# Exploring a minibinder against 2-keto-4-pentenoate hydratase

The target is 2-keto-4-pentenoate hydratase from Acetobacteraceae.

Target sequence: MQTVISSDVAHMLMSVRNGKTAPPAHVPDSQIPLSIEDAYTIQDEVARHLGPIAGWKVGSETPASEPFCAPIHTSTIFTDGTTVPAELCRHLGVEAEIAYRFAHDLPPRTREWTRDEVLDAIGTIHPAIEILDTRFAQPGSQHKLLHTADQQSHGALIVGPGVADWRRFTPVQEPVVLTINNRIVAEHTGGNSAGDPLRLLVWLANHASRRKIGIAAGDIVTTGSTTGTIFVEHDADITACFPAIGSVRAHLA

Starting binder sequence: KLRIMVRVPKEDAELPNAGAKKVAKAEASRFTSYFAEADDDDITVVVMPNGYDDFRNVMVTIDD

All structures and binding effects described here are computed predictions rather than measurements.

## Round 1

Binder F31 rests against target T227 and G228, while binder Y34 grazes target R183. What does F31->Y/Y34->H do?

Result: Predicted affinity is essentially unchanged, and the starting design stays. Y31 adds contact with target H188, and H34 hydrogen-bonds to target R183, but binder N50 loses contact with target Q142. Extra contacts need not bring a net gain.

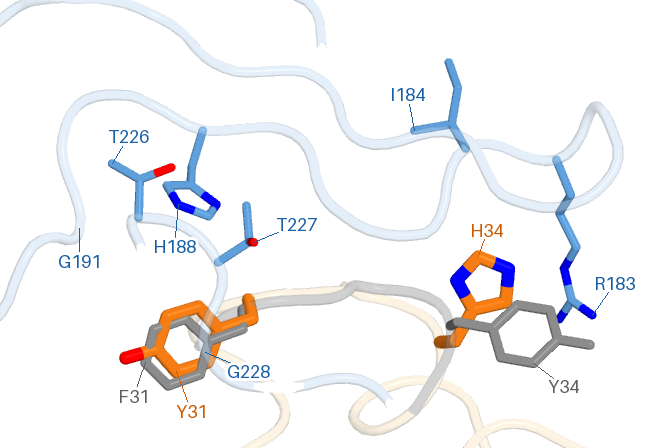
F31->Y/Y34->H near target R183, H188 and T227, with old side chains gray, new ones orange and target residues blue. Here and below, any dashes link polar atoms that lie close in one sampled model; some don't hold up in repeat predictions, and the text doesn't count them.

## Round 2

Near F31, binder S33 brushes target V185, while M48, in a binder loop, lies against target G140 and S141. How does F31->S/S33->F/M48->Q fare?

Result: Computed binding goes down sharply, and the mutations are dropped. No reliable arrangement of the complex emerges, so there are no contacts to interpret. Losing the ring at position 31 is one possible cause.

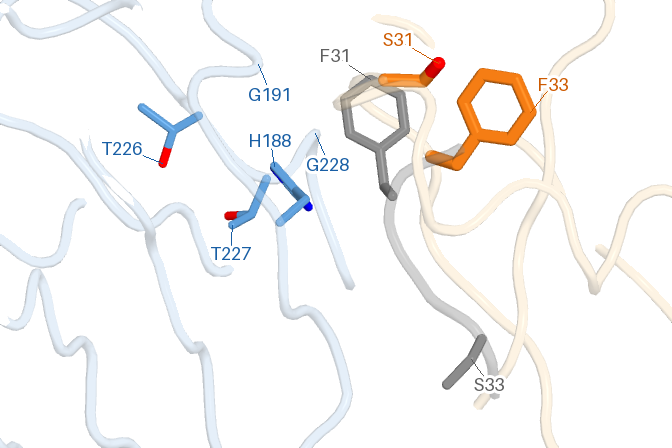
F31->S/S33->F superimposed on the earlier design's pose, near target H188, T227 and G228.

## Round 3

Binder F55, on the third strand, only just reaches target E61. What if it changes along with F31 and S33, in F31->S/S33->Y/F55->R?

Result: This set is computed to be highly unfavorable and is discarded. Again the binder cannot be placed with confidence. The recurrence of F31->S makes it a suspect, though position 33 also becomes aromatic both times.

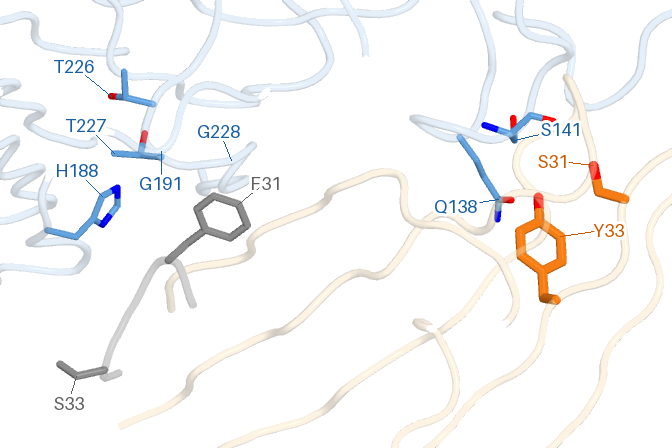
F31->S/S33->Y overlaid on the earlier design's pose, with target Q138, S141, H188 and T227.

## Round 4

Binder I4, on the first strand, makes a hydrophobic contact with target I230, close to where F31 sits. What follows from I4->H/F31->T/S33->Y?

Result: The modelled interaction gets much weaker, so the starting design remains. H4 still meets target I230, but neither T31 nor Y33 holds a lasting contact, and binder T32 loses its hydrogen bond to the backbone of target V185. Threonine probably cannot cover the surface that phenylalanine does.

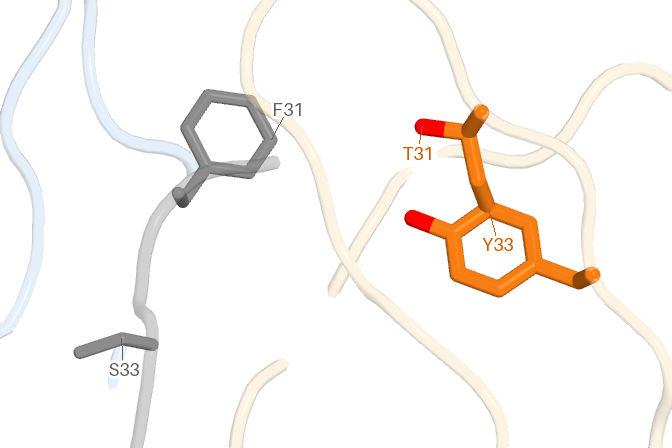
F31->T/S33->Y with the old binder superimposed on the new pose and no target residue near enough to draw.

## Round 5

Binder N50 touches target S141 and Q142 and hydrogen-bonds to the S141 backbone. Binder R7 skims target E61, and I4 meets target I230. How does the complex respond to I4->R/R7->G/N50->D?

Result: Predicted affinity is far lower, and the set is dropped. With no dependable pose, the cause is uncertain. A charge beside target I230 could be costly, and glycine could loosen the binder's first strand.

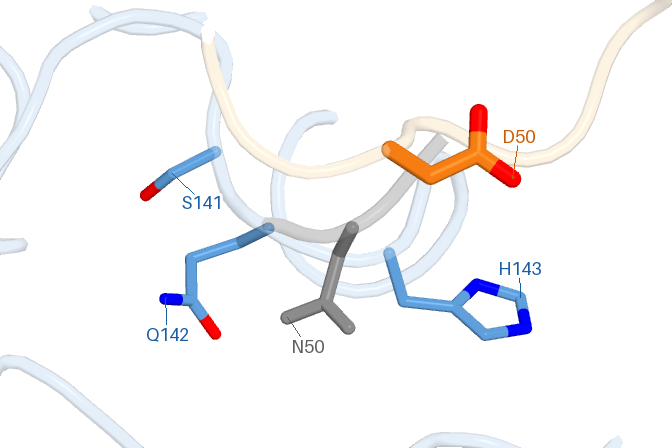
N50->D beside target S141, Q142 and H143.

## Round 6

Binder loop residues M48 and N50 cover target G140 to Q142, and Y52 leans on target K144. What happens with M48->G/N50->D/Y52->D?

Result: Computed binding holds roughly level, and the starting design is kept. All three new residues make only glancing contact, and binder N57 loses its hydrogen bond to target G140. However, binder F31, P49 and D53 pick up target T226, Q142 and K144, respectively, which may compensate. These loop side chains appear replaceable.

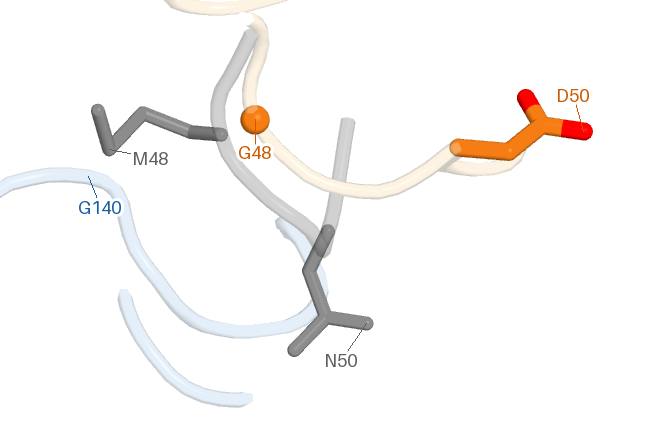
M48->G/N50->D near target G140, with the old binder overlaid on the new pose.

## Round 7

Binder L2 sits against target V185 and I230, F31 against target T227 and G228, and Y52 against target K144. Where does L2->Y/F31->S/Y52->I lead?

Result: It is predicted to destabilize the complex greatly and is set aside. Y2 reaches target I180, V185 and V232, and I52 touches target H143 and K144, but S31 only skims its surroundings. Even a new salt bridge from binder D53 to target K144 apparently cannot make up for the missing ring.

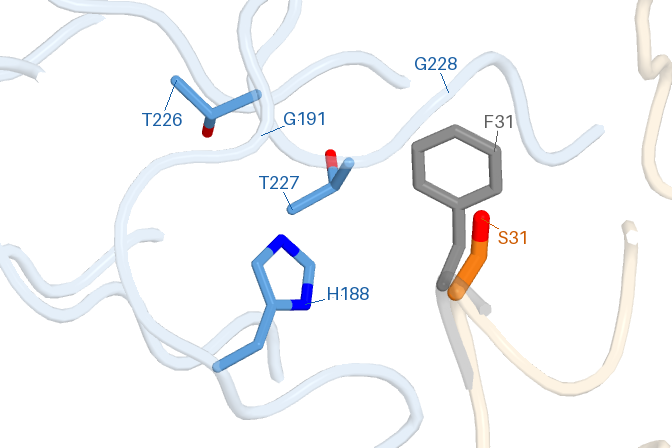
F31->S facing target H188, G191 and T226 to G228.

## Round 8

Next to F31, binder T32 hydrogen-bonds to the backbone of target V185. Across the interface, Y52 rests on target K144. What is the effect of F31->Y/T32->S/Y52->S?

Result: The modelled interaction gets much stronger, and this becomes the best design so far. Y31 lies against target H188, T226 and T227, while its backbone hydrogen-bonds to H188 and to the backbone of target E187. S32 preserves the V185 bond. S52 keeps the K144 contact and hydrogen-bonds to target E61.

Nearby, binder G51 forms a backbone hydrogen bond with target K144 and binder F55 settles against E61, although binder D54 now puts a like charge near that glutamate. Since F31->Y brings no net gain in round 1, the smaller serines may help the binder seat itself, but no single mutation can be credited.

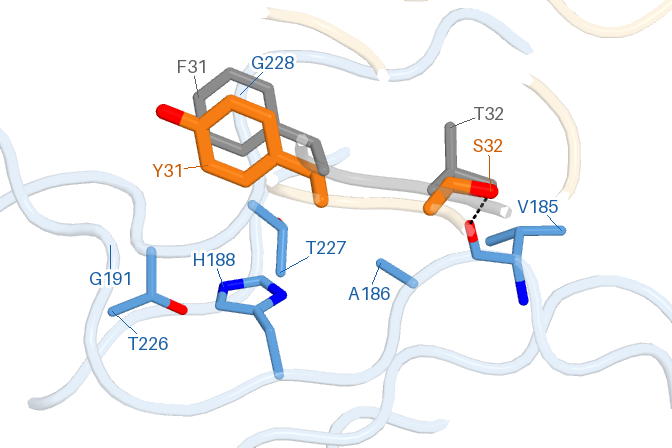
F31->Y/T32->S among target V185, H188, T226 and T227.

## Round 9

In this new design, Y31 covers target H188, T226 and T227, S32 bonds to target V185, and I4 touches target I230. How does I4->W/Y31->L/S32->Y compare?

Result: Predicted affinity is lower, so the round 8 design stands. W4 stays on target I230, and Y32 hydrogen-bonds to the backbones of target T227 and T229. L31 retains only its backbone bond to target H188. A ring at position 32 seems not to replace one at 31.

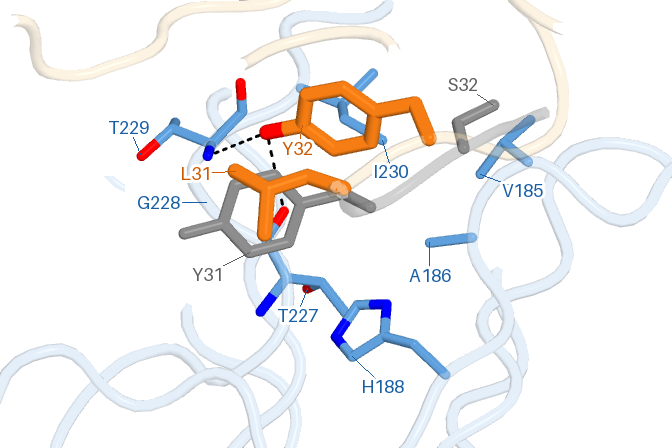
Y31->L/S32->Y near target A186, H188, T227 and I230.

## Round 10

Binder R7 now lies along target E61 and hydrogen-bonds to target S193. What if it changes together with I4 and Y31, in I4->M/R7->N/Y31->H?

Result: Computed binding goes down steeply, and the set is rejected. M4 keeps target I230, and H31 keeps both backbone bonds while adding hydrogen bonds to target H188 and T226. N7 hardly reaches E61 and loses S193. Shortening the arginine is a plausible cost, though histidine may also suit position 31 less well than its contacts suggest.

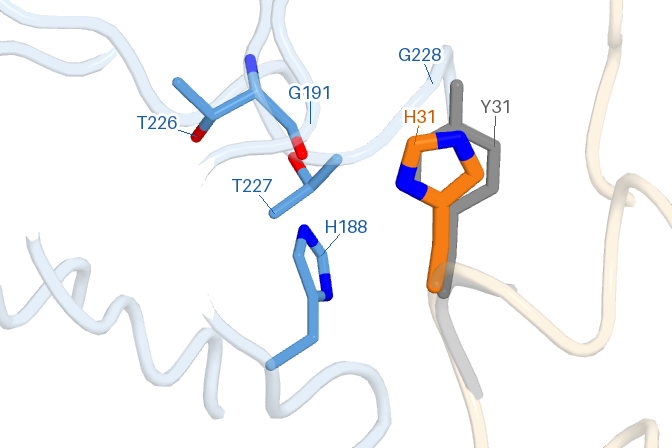
Y31->H beside target H188, G191, T226 and T227.

## Round 11

Binder M48 touches target G140, whereas D53, in the same binder loop, has no consistent partner. What comes of M48->F/D53->P?

Result: The pair is computed to be unfavorable and is not kept. F48 spreads across target Q138, G140 and S141, but binder P49 leaves S141 and binder G51 loses its backbone bond with target K144. Proline may restrict the shape of the loop.

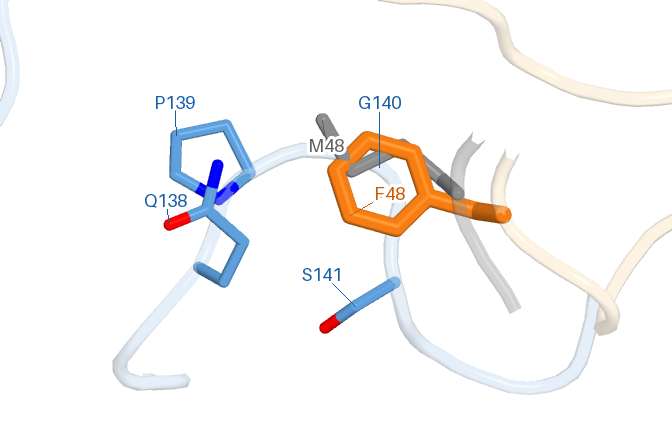
M48->F against target Q138 to S141.

## Round 12

Binder Y34 now rests on target V185, and M48 is back on target G140. With D53 left alone, what does Y34->H/M48->F do?

Result: The modelled interaction is about as strong as before, leaving round 8 as the best design so far. H34 hydrogen-bonds to target R183 and the I184 backbone. F48 makes the same contacts as last round, and P49 again leaves target S141, but the G51 bond survives. That hints at proline as the earlier problem, although H34 could be masking a cost of F48.

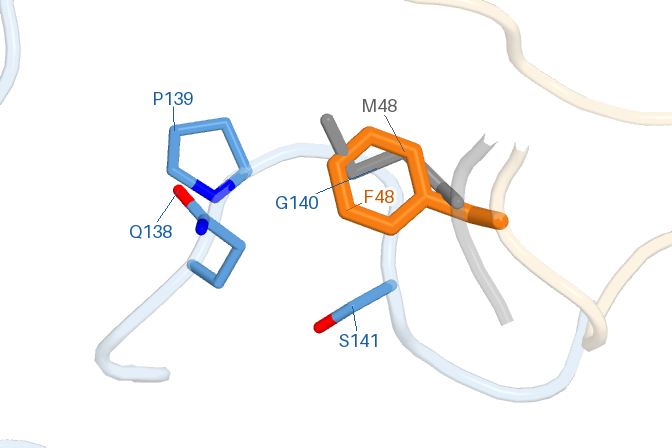
M48->F alongside target Q138, P139, G140 and S141.

## Round 13

Binder M5 nestles among target P139, G140 and F231 and pairs its backbone with target T229. Binder N50 bonds to the target S141 backbone and touches Q142. How do two rings, M5->F/N50->F, fare here?

Result: They are predicted to destabilize the complex severely and are dropped. F5 loses target P139, while F50 touches target Q142 and H143 without the S141 bond. The backbone bonds from binder Y31 to target E187 and from binder G51 to target K144 also vanish, suggesting that the added bulk shifts the binder.

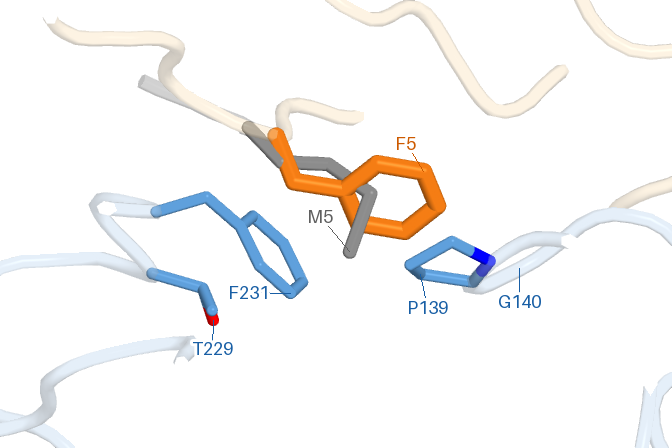
M5->F among target P139, G140, T229 and F231.

## Round 14

Binder L2 contacts target V185, and M5 occupies the largely nonpolar site by target P139 and F231. What happens with L2->V/M5->R?

Result: Predicted affinity is much lower, and neither mutation is retained. V2 has no stable contact. R5 keeps the backbone pairing and adds a hydrogen bond to target T229, but leaves P139, G140 and F231. Taken with round 13, this suggests that the site prefers a flexible, nonpolar side chain.

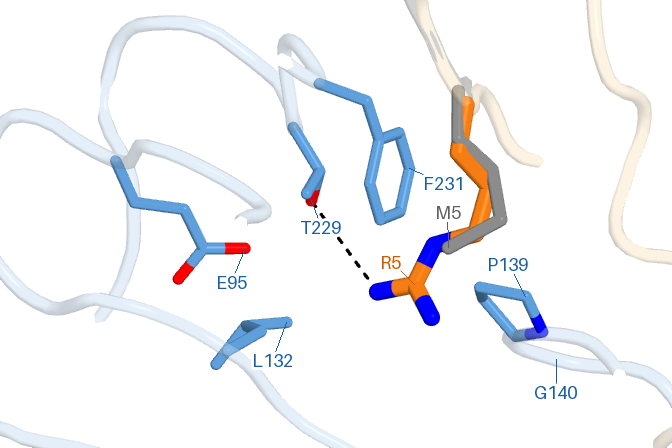
M5->R with target E95, L132, P139, T229 and F231.

## Round 15

Binder G51 meets target K144 through its backbone, I4 touches target I230, and Y31 covers target H188, T226 and T227. What is the outcome of I4->L/Y31->A/G51->Y?

Result: The modelled interaction gets weaker, so the round 8 design stays. L4 lies along target G228 to I230, and Y51 keeps the K144 bond and takes over from binder S52 in bonding to target E61. Binder S33 and Y34 gain backbone bonds with target V185. A31 only brushes the target, and that loss probably outweighs the gains.

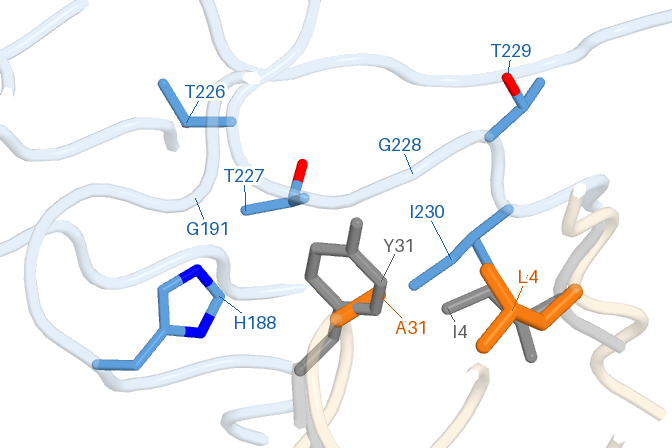
I4->L/Y31->A near target H188 and T226 to I230.

## Round 16

Binder N17, in the second helix, has no regular contact with the target, while Y34 lies on target V185. How does N17->Y/Y34->H turn out?

Result: Computed binding goes up, and both mutations join the best design so far. H34 keeps V185 and hydrogen-bonds to the backbone of target I184. The backbone bond to target H188 passes from binder Y31 to R30, and Y31 gains a hydrogen bond to the target G191 backbone.

Y17 has no regular contact either, and Y34->H brings no net gain in rounds 1 and 12, so the contacts do not fully explain this outcome.

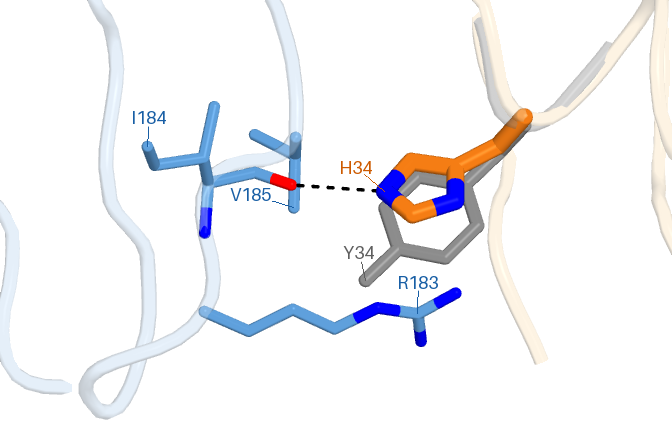
Y34->H beside target R183, I184 and V185.

## Round 17

Binder R3 lies against target F231 and pairs with its backbone. Binder S52 bonds to target E61 and touches K144, and binder N57 bonds to the target G140 backbone. What does R3->Y/S52->D/N57->S do?

Result: The combination is computed to be strongly unfavorable and is discarded. Y3 and S57 preserve their predecessors' contacts, but D52 loses the E61 bond and scarcely reaches K144. Binder R7 also leaves E61, and binder M5 leaves G140. Repulsion between D52 and E61 may contribute. Aspartate is tolerated here in round 6, but in a design where position 52 has no E61 bond to lose.

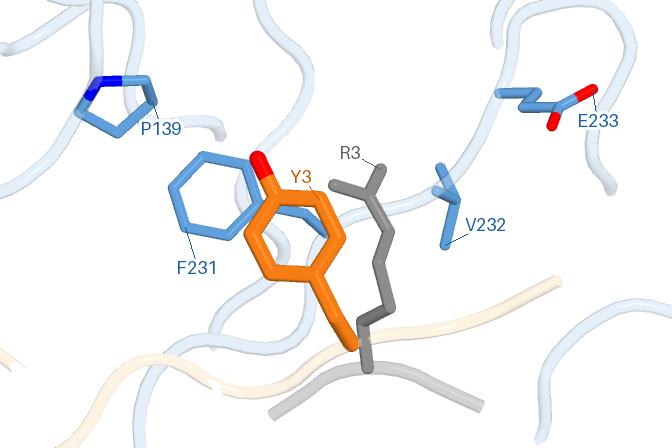
R3->Y near target P139 and F231 to E233.

## The final design and what the target favors

The best design overall comes from round 16. It carries N17->Y/F31->Y/T32->S/Y34->H/Y52->S, and its predicted affinity is far higher than that of the start, with a confidently modelled interface.

Final binder sequence: KLRIMVRVPKEDAELPYAGAKKVAKAEASRYSSHFAEADDDDITVVVMPNGSDDFRNVMVTIDD

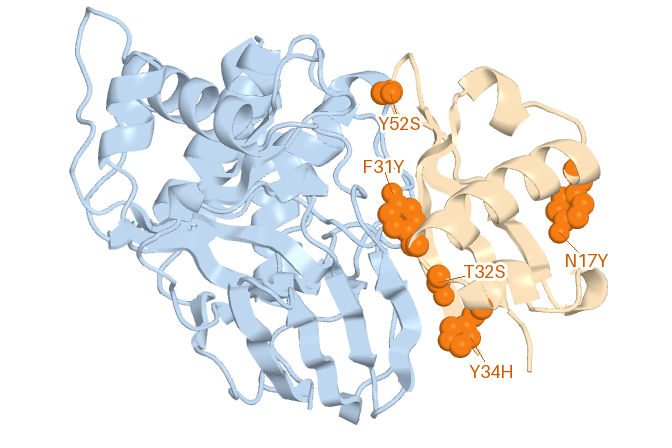
The whole final complex, with the target pale blue, the binder pale orange and side chains that differ from the start as orange spheres.

Every round changes several residues, so preferences at individual positions are inferences. Most consistently, the predictions favor tyrosine or phenylalanine at binder position 31, against target H188 and the loop around T227. Beside it, the polar binder residues S32 and H34 suit the backbone of target V185 and I184.

On the binder's first strand, they favor backbone pairing from positions 3 and 5 to target F231 and T229. Nonpolar L2 and I4 cover target V185 and I230, flexible M5 fits by target P139 and F231, and a long R7 reaches target E61 and S193. In the binder's loop, position 48 appears tolerant, while G51 and a small, neutral S52 suit target K144 and E61.

The predictions argue against small or aliphatic residues at binder position 31, a ring or charge at 5, and polar residues at 4. More tentatively, they disfavor shortening R7, placing proline at 53, or putting an acid at 52 once it faces target E61.